The target is a DUF4416 family protein from Aquificota, or possibly one domain of it. Its binding site is a largely helical surface where aromatic side chains lie among charged ones, and the binder is a 119-residue nanobody.

Target sequence: MKSLLLFALMWKDKENLEKVENHLKKFYGQFLIETAPFELPYSKYYFEEMGYPLFKKFVAVNYLTTHLNLANIKKHCMFIEDKYRNNRNRTVNIDPILVDEEKVLVATKKYRGNRIQIDKDIFVEIELWYHDKEFKSFLWTYLDYKENTEFFKKARKLLKKLKKEGKTS

Starting nanobody: EVQLVESGGGLVQPGGSLRLSCAASGRTSSIFLMGWFRQAPGQEREFVALIVSFLGKTDYSDSAKGRFTISRDNAKNTVYLQMNSLKPEDTGVYFCAASTSSGSPTRYWGQGTQVTVSS

Folding the sequences together gives this model.
């Protein structure tokens, strides 16, 4: 079961974002599509660690993988985050996302009640479900995912195209 | 159930070289990430170098680029950090870290090896 790899990138410092992007491209390949950056609304959790303002975007990478690798990709993201810490705090947050034909999954270290543990201190949450030609949200879906369902539909179309072409990473 | 043991630390003059080793034992076949961190007195651990075993790809901190080289001997389950052109600011305890694909702890740590760069 193949999925397209995406990242949710959150940053305060654009220079560190660009360094993180270059490292992700080195390990996973070209960015195919991305959203424009958007400012994150107030978040006590992230603002206390990373400061204010914070910006976020979604990127889709030319990399096909399976759900079995999601926790390992998150562990790699944590190594990359550690490279750019400032005084104990992350300057870039990297959450890997998998889009398959039916759903959008995100890996995170943050526990919430609808999240399933997939490794020690690593959880998965389904954010969007594809039904009736649209990605539908759940009660728990983050606002930024709800506001970017068209982007995730484009990512789903790219997945289907890449699967036909036999491209794998 | 992975154990990491660092060695190769010591006292060296500025401009000198050291080679650190990290021997992994236990369930080592599932290790897919290995790296080095360091900690100076009064500071937090900071990233130094990373190797992704199945890709053969490496990454370095800005301070390590061009001076340090991470490598792995798969037959010995050992990762190395070759440190050249050492500076006093490289002084600290160097820790090996590893991640596995089998649902183990997010990251395993060694106990560290001291590197001191001074005249």
């Amino acid at each position: 079961m193949k999925s397209l790899l995406l990242f949710a990138l959150m940053w305060k410092d654009k220079e560190n974002l660009e360094k993180v992007e270059n490292h992700l491209k080195k390990f996973y390949g070209q960015f195919l599509i991305e959203t424009a950056p958007f400012e994150l609304p107030y978040s006590k959790y992230y603002f206390e660690e990373m400061g204010y303002p914070l910006f976020k975007k979604f990127v889709a990478v030319n990399y096909l993988t399976t759900h079995l690798n999601l926790a390992n990709i998150k562990k790699h993201c944590m190594f990359i985050e550690d490279k750019y810490r400032n005084n104990r705090n992350r300057t870039v947050n990297i959450d890997p996302i998998l889009v398959d034909e039916e759903k959008v999954l995100v890996a995170t270290k943050k526990y919430r009640g609808n999240r399933i543990q997939i490794d020690k201190d690593i959880f998965v949450e389904i954010e969007l479900w594809y039904h009736d030609k649209e990605f539908k949200s759940f009660l728990w879906t983050y606002l930024d995912y709800k506001e970017n369902t068209e982007f995730f539909k484009k990512a789903r179309k790219l997945l289907k195209k890449l699967k036909k072409e036999g491209k794998t990473s | 159930e992975v154990q990491l043991v660092e060695s190769g630390g010591g006292l060296v003059q500025p401009g000198g070289s050291l080679r650190l080793s990290c021997a992994a034992s236990g369930r080592t076949s599932s290790i897919f990430l290995m790296g080095w961190f360091r900690q100076a007195p009064g500071q937090e651990r900071e990233f130094v170098a990373l190797i992704v075993s199945f890709l053969g790809k490496t990454d370095y901190s800005d301070s390590a680029k061009g001076r340090f080289t991470i490598s792995r001997d798969n037959a010995k389950n050992t990762v190395y950090l070759q440190m050249n052109s050492l500076k006093p600011e490289d002084t600290g305890v160097y820790f090996c870290a590893a991640s596995t694909s089998s649902g183990s702890p997010t990251r395993y740590w060694g106990q560290g090896t001291q590197v001191t760069v001074s005249s």

Residues are numbered sequentially along each chain, not by an antibody scheme. Every structure and binding outcome here comes from prediction, not measurement.

Initially, the nanobody surrounds target F79 with L33, F37, L50, A97 and R107, while its CDR2 residues V52 and K57 rest against target F27. Salt bridges include binder D59 with target K83 and binder R107 with target D82. Each mutant is built on the baseline, the best design so far, and mutations always refer to the binder.

## Mutant 1: V52A and D59N

When V52A and D59N are introduced into the baseline, predicted binding declines. In CDR2, V52 lies against target F27 and H76, while D59 hydrogen-bonds to target H23 and pairs with K83. Alanine offers less surface and asparagine has no charge, so either could be responsible. The mutant cannot be placed reliably, and the starting design stays.

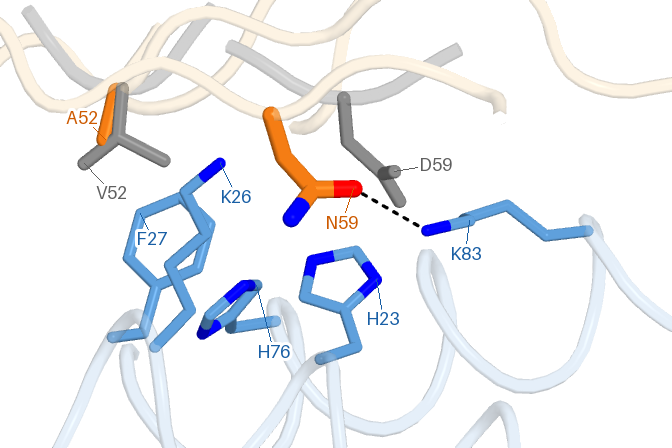
V52A and D59N near target H23, F27, H76 and K83, with old side chains gray, new ones orange and target residues blue. Only one of the repeated predictions is pictured each time, with dashes for its possible hydrogen bonds; the text follows the consensus of the predictions, so the two can differ.

## Mutant 2: S101Y and P105A

The predicted outcome of S101Y and P105A is a large gain in binding. In CDR3, S101 only grazes target N72, whereas tyrosine packs against it. P105 brushes target K75 and K120, and alanine keeps only the faint K120 contact. Added aromatic surface or a freer backbone could explain the gain. Both mutations enter the baseline.

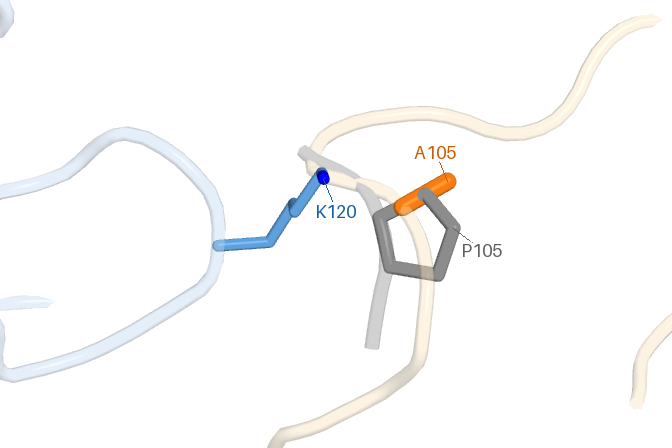
P105A beside target K120.

## Mutant 3: L33Y and S102N

If L33Y and S102N were made, binding would probably be severely compromised. L33 in CDR1 nestles among target K75, H76 and F79, where tyrosine may be too bulky. S102 in CDR3 only skims the target, although it could influence loop shape. No dependable complex emerges to separate these possibilities, and neither mutation is kept.

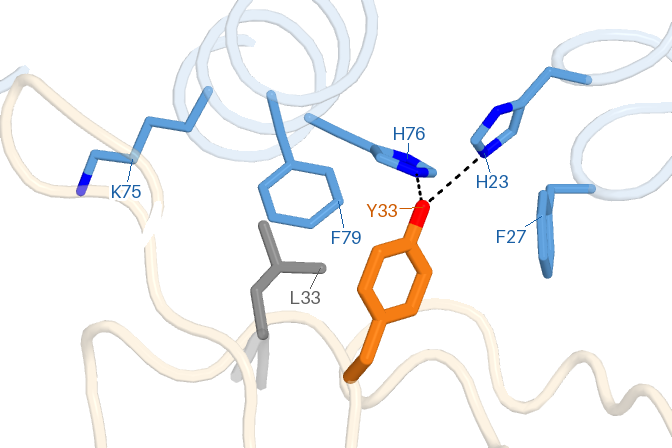
L33Y with target K75, H76 and F79.

## Mutant 4: L50V and Y101V

When L50V and Y101V are introduced, predicted binding declines sharply. L50 in CDR2 reaches target F79, and Y101 leans on target N72. Valine is hydrophobic but short, so it may fail to span either gap. The mutant's position is uncertain, and the baseline keeps both larger residues.

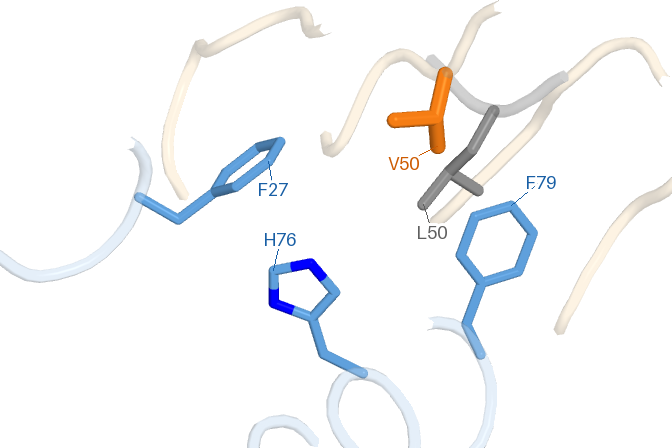
L50V with target F27, H76 and F79.

## Mutant 5: T106E and R107L

The computed outcome of T106E and R107L is a large loss of binding. In CDR3, T106 contacts target M78 and hydrogen-bonds to the K120 backbone, while R107 lies on target F79 and pairs with D82. Adding a negative charge and removing a positive one may be unfavorable near that aspartate. No convincing bound arrangement appears, and the pair is dropped.

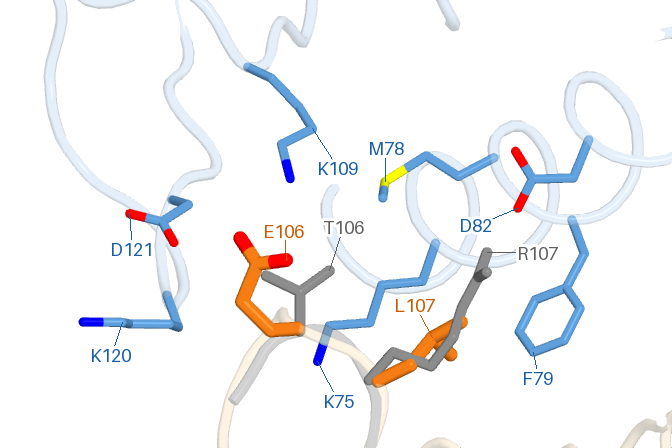
T106E and R107L overlaid on the baseline pose, near target M78, F79, D82 and K120.

## Mutant 6: L55N and A105P

If L55N and A105P were made, binding would probably be much weaker. L55 in CDR2 covers target F27, a ring that suits leucine better than polar asparagine. A105P restores the original proline near target K120 and may stiffen CDR3. With two changes and no trustworthy pose, this reversal cannot establish what alanine contributes. The baseline stands.

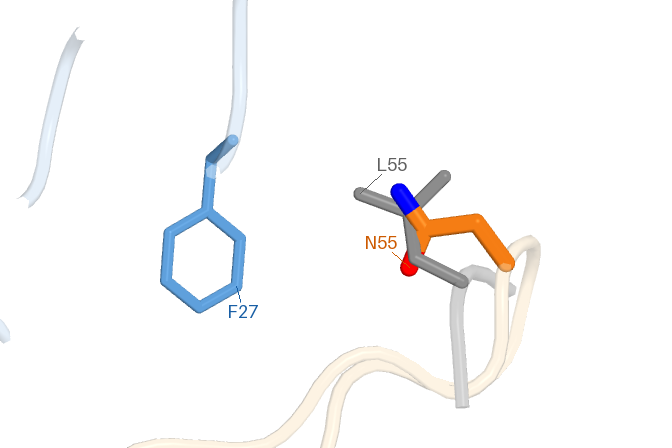
L55N beside target F27.

## Mutant 7: S102G and T106Y

When S102G and T106Y are introduced, modelled binding falls steeply. Tyrosine may not reproduce threonine's compact fit against target M78 and the K120 backbone. S102 has only glancing contacts with target N72, K75 and D119, but glycine could loosen CDR3. The mutant finds no clear placement and is set aside.

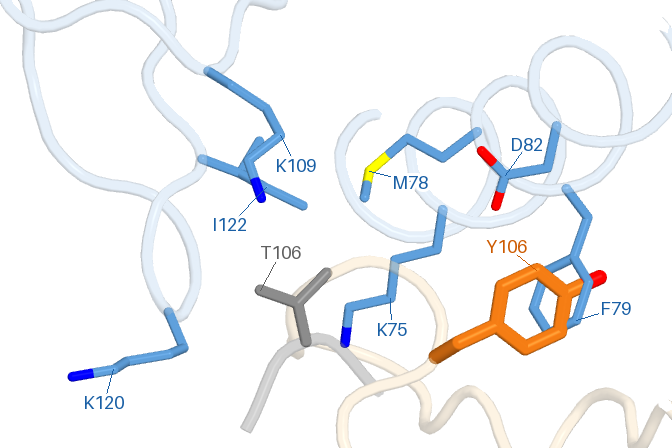
T106Y overlaid on the baseline pose, near target K75, M78 and K120.

## Mutant 8: D59Q

The predicted outcome of D59Q is a large loss of binding. This single mutation isolates D59, which hydrogen-bonds to target H23 and forms a salt bridge with K83. Glutamine remains polar but is longer and neutral, suggesting that charge, reach or both matter here. Its own contacts are unresolved, and aspartate stays.

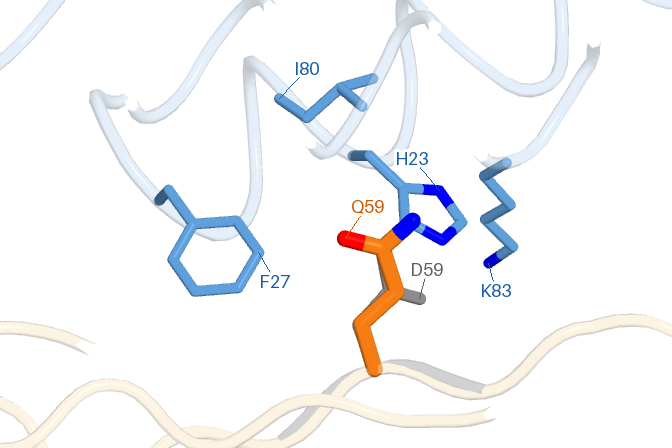
D59Q overlaid on the baseline pose, near target H23, F27 and K83.

## Mutant 9: D59N and A97F

If D59N and A97F were made, binding would probably suffer badly. Asparagine again removes the charge facing target K83, consistent with the glutamine result. However, A97 at the base of CDR3 already touches target F79, so phenylalanine could also cause crowding. No reliable pose distinguishes the two effects, and both mutations are discarded.

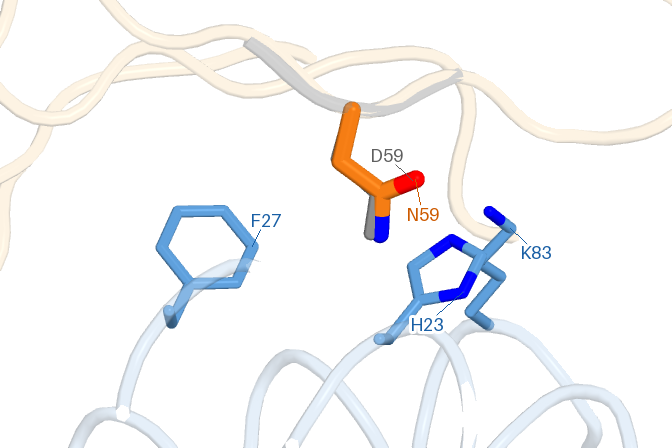
D59N overlaid on the baseline pose, near target H23, F27 and K83.

## Mutant 10: R107M

When R107M is introduced, predicted binding declines greatly. Arginine does two jobs, packing against target F79 and pairing with D82. Methionine could supply packing but no salt bridge, which suggests that hydrophobic length alone is insufficient. The new contacts cannot be assigned, and R107 remains.

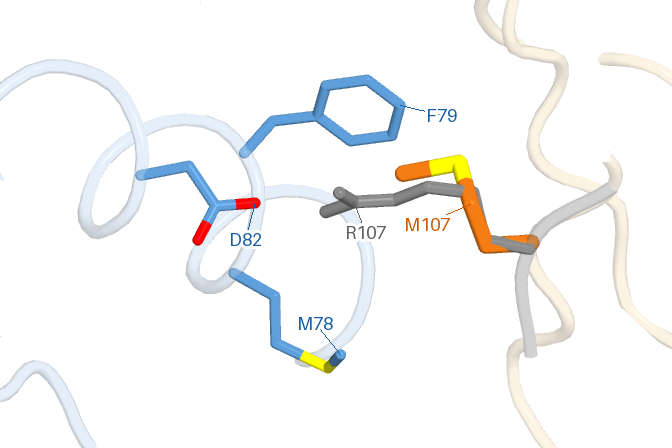
R107M overlaid on the baseline pose, near target M78, F79 and D82.

## Mutant 11: K57E and S99Y

The expected outcome of K57E and S99Y is a major loss of binding. K57 in CDR2 lies along target K26 and F27 and hydrogen-bonds to the K26 backbone. Glutamate cannot replace lysine as a donor. S99Y meanwhile puts a large ring where a small CDR3 residue meets target K75. Without a credible pose the cause stays open, and the baseline is unchanged.

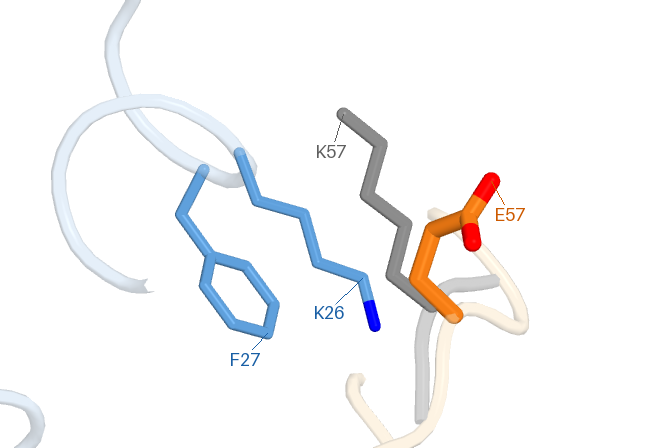
K57E overlaid on the baseline pose, beside target K26 and F27.

## Mutant 12: S104E

If S104E were made, binding would probably be improved. Both serine and glutamate at this CDR3 position only brush target K120, and binder K57 loses its packing against target K26, so the contacts do not explain the gain. Longer-range attraction between glutamate and K120 is one possibility. S104E joins the baseline.

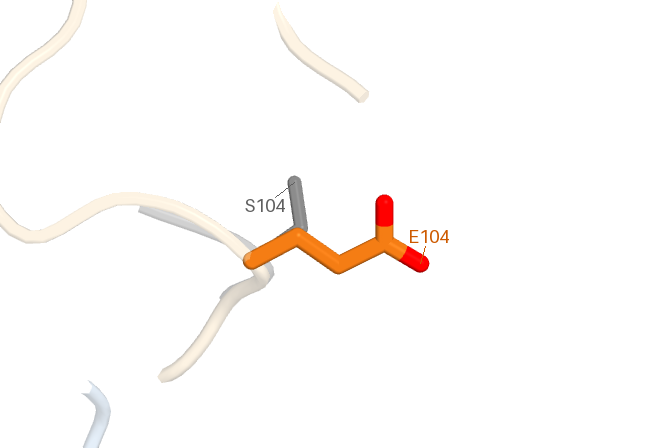
S104E, with no target residue close enough to draw.

## Mutant 13: S99Y and R107P

When S99Y and R107P are introduced, computed binding drops sharply. The nanobody shifts, and position 99 trades target K75 for F79. Binder F32 gains target H76 and F79 but leaves N72, while binder L33 loses target K75 and H76. Proline makes no lasting contact, giving up arginine's packing and its salt bridge to target D82. These losses may outweigh the new aromatic contacts, and neither mutation is retained.

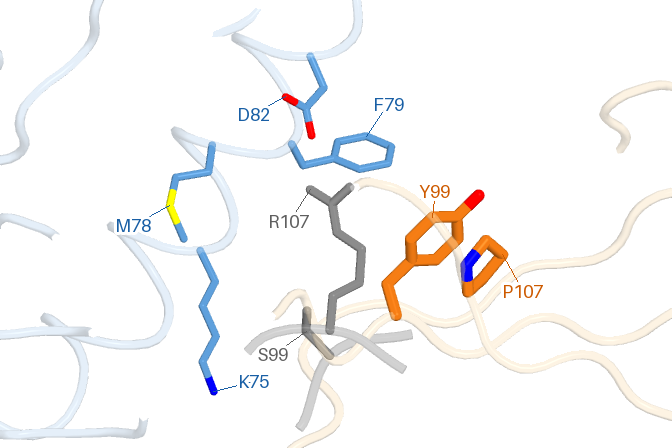
S99Y and R107P with target K75, M78, F79 and D82.

## Mutant 14: F32S and A97I

The predicted outcome of F32S and A97I is a large loss of binding. F32 in CDR1 spreads across target N72 and K75, a surface serine is unlikely to cover. Isoleucine, like phenylalanine earlier, may crowd the spot where A97 meets target F79. The complex is too uncertain to confirm either idea, and the baseline holds.

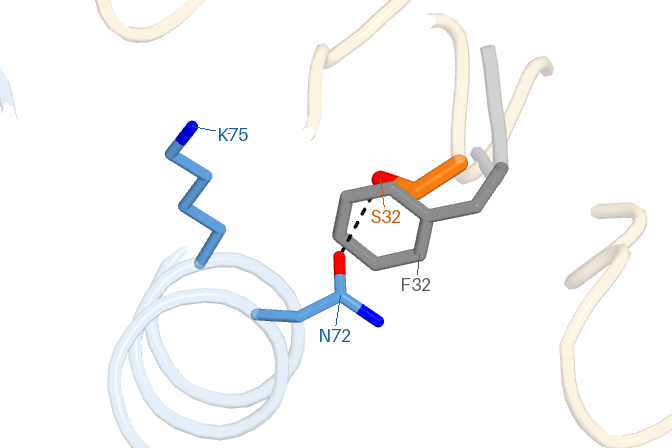
F32S with target N72 and K75.

## Mutant 15: S99Y and T106Y

If S99Y and T106Y were made, binding would probably be improved. The nanobody shifts, with Y99 meeting target F79 where serine met K75. Y106 has no stable contact, surrendering threonine's hold on target M78 and K120. Binder F32 gains target H76 and F79, and binder L50 gains target F27, while the binder's L33 and F37 lose some packing.

Both mutations enter the baseline, although each has appeared only in losing pairs before. Their value seems to depend on the surrounding sequence. Compared with mutant 13, keeping R107, adding Y106 or both may make a shifted pose favorable.

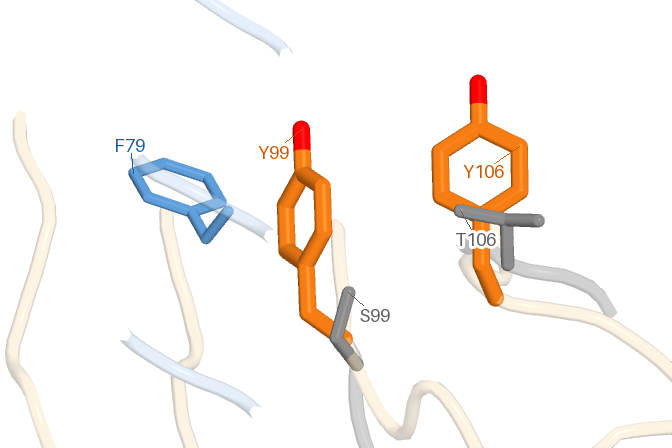
S99Y and T106Y with target F79, the old binder overlaid on the new pose.

## Mutant 16: T100L

When T100L is introduced, predicted binding declines steeply. The backbone of T100 in CDR3 hydrogen-bonds to target K75, whereas leucine holds no steady contact. Neighboring Y101 loses its packing with target F79 and its hydrogen bond to D82, and binder K57 loses its bond to the target F27 backbone. Threonine may therefore help shape the loop, and it is retained.

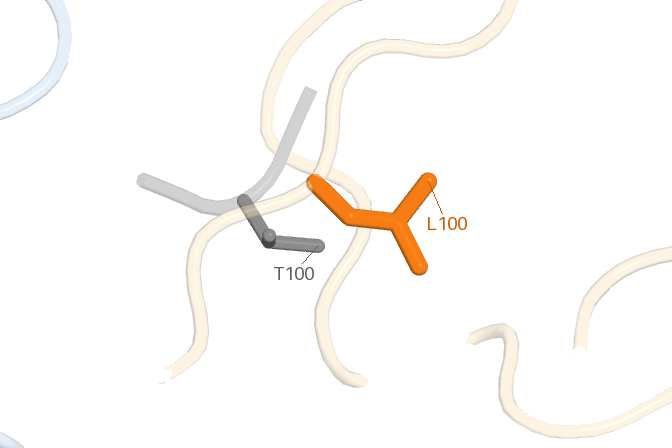
T100L, with no target residue within drawing distance.

## Mutant 17: S102G

The modelled outcome of S102G is a large loss of binding. Serine only skims target K120 and D121, and glycine actually adds a backbone hydrogen bond to K120. Yet binder T100 loses its bond to target K75, binder Y101 trades target F79 for I122, and binder F32 leaves target H76. Extra flexibility may let CDR3 rearrange at its neighbors' expense, which could also have contributed in mutant 7. Serine stays.

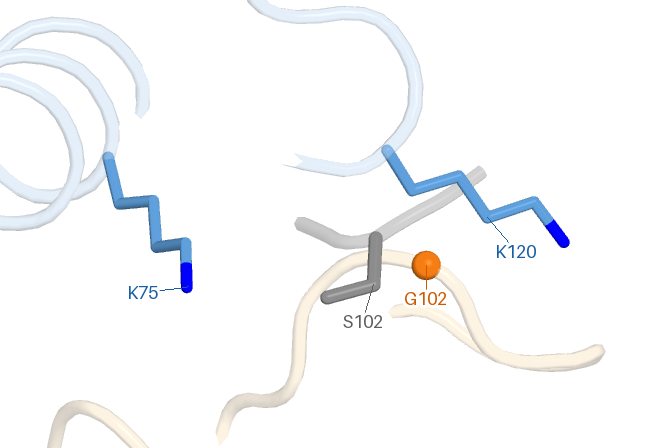
S102G with target K75 and K120.

## What the target wants

The best design is mutant 15, which carries S99Y, S101Y, S104E, P105A and T106Y. It is predicted to bind far better than the start, with a confidently modelled interface.

Final nanobody: EVQLVESGGGLVQPGGSLRLSCAASGRTSSIFLMGWFRQAPGQEREFVALIVSFLGKTDYSDSAKGRFTISRDNAKNTVYLQMNSLKPEDTGVYFCAAYTYSGEAYRYWGQGTQVTVSS

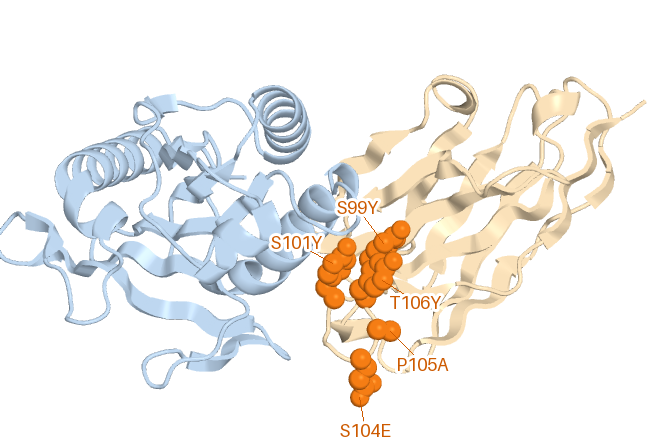
The final complex, with the target pale blue, the binder pale orange and side chains that differ from the start as orange spheres.

The predictions favor aromatic and aliphatic cover for the target's F79 and F27. Binder F32, L33, L50, Y99 and Y101 surround the former, while L50, V52, L55 and K57 cover the latter. Binder F54 extends this packing to target N69, N72 and I73.

Around that core, they favor well-placed polar groups. Binder K57 hydrogen-bonds to the target F27 backbone, Y101 hydrogen-bonds to target D82, and E104 now forms a salt bridge with target K120. The backbones of binder S30 and T100 hold target K75. D59 and R107 are also worth keeping, though the evidence predates the shift: in the final model, D59 rests against target K26 and neither retains its salt bridge.

The predictions argue against leucine at binder position 100, glycine at 102 and neutral replacements at 59 or 107. Paired mutations suggest, less firmly, avoiding bulk at 33 or 97 and smaller or more polar residues in the hydrophobic core. They also favor judging CDR3 as a whole, since a residue with little target contact may position others, and a mutation that loses with one partner can win with another.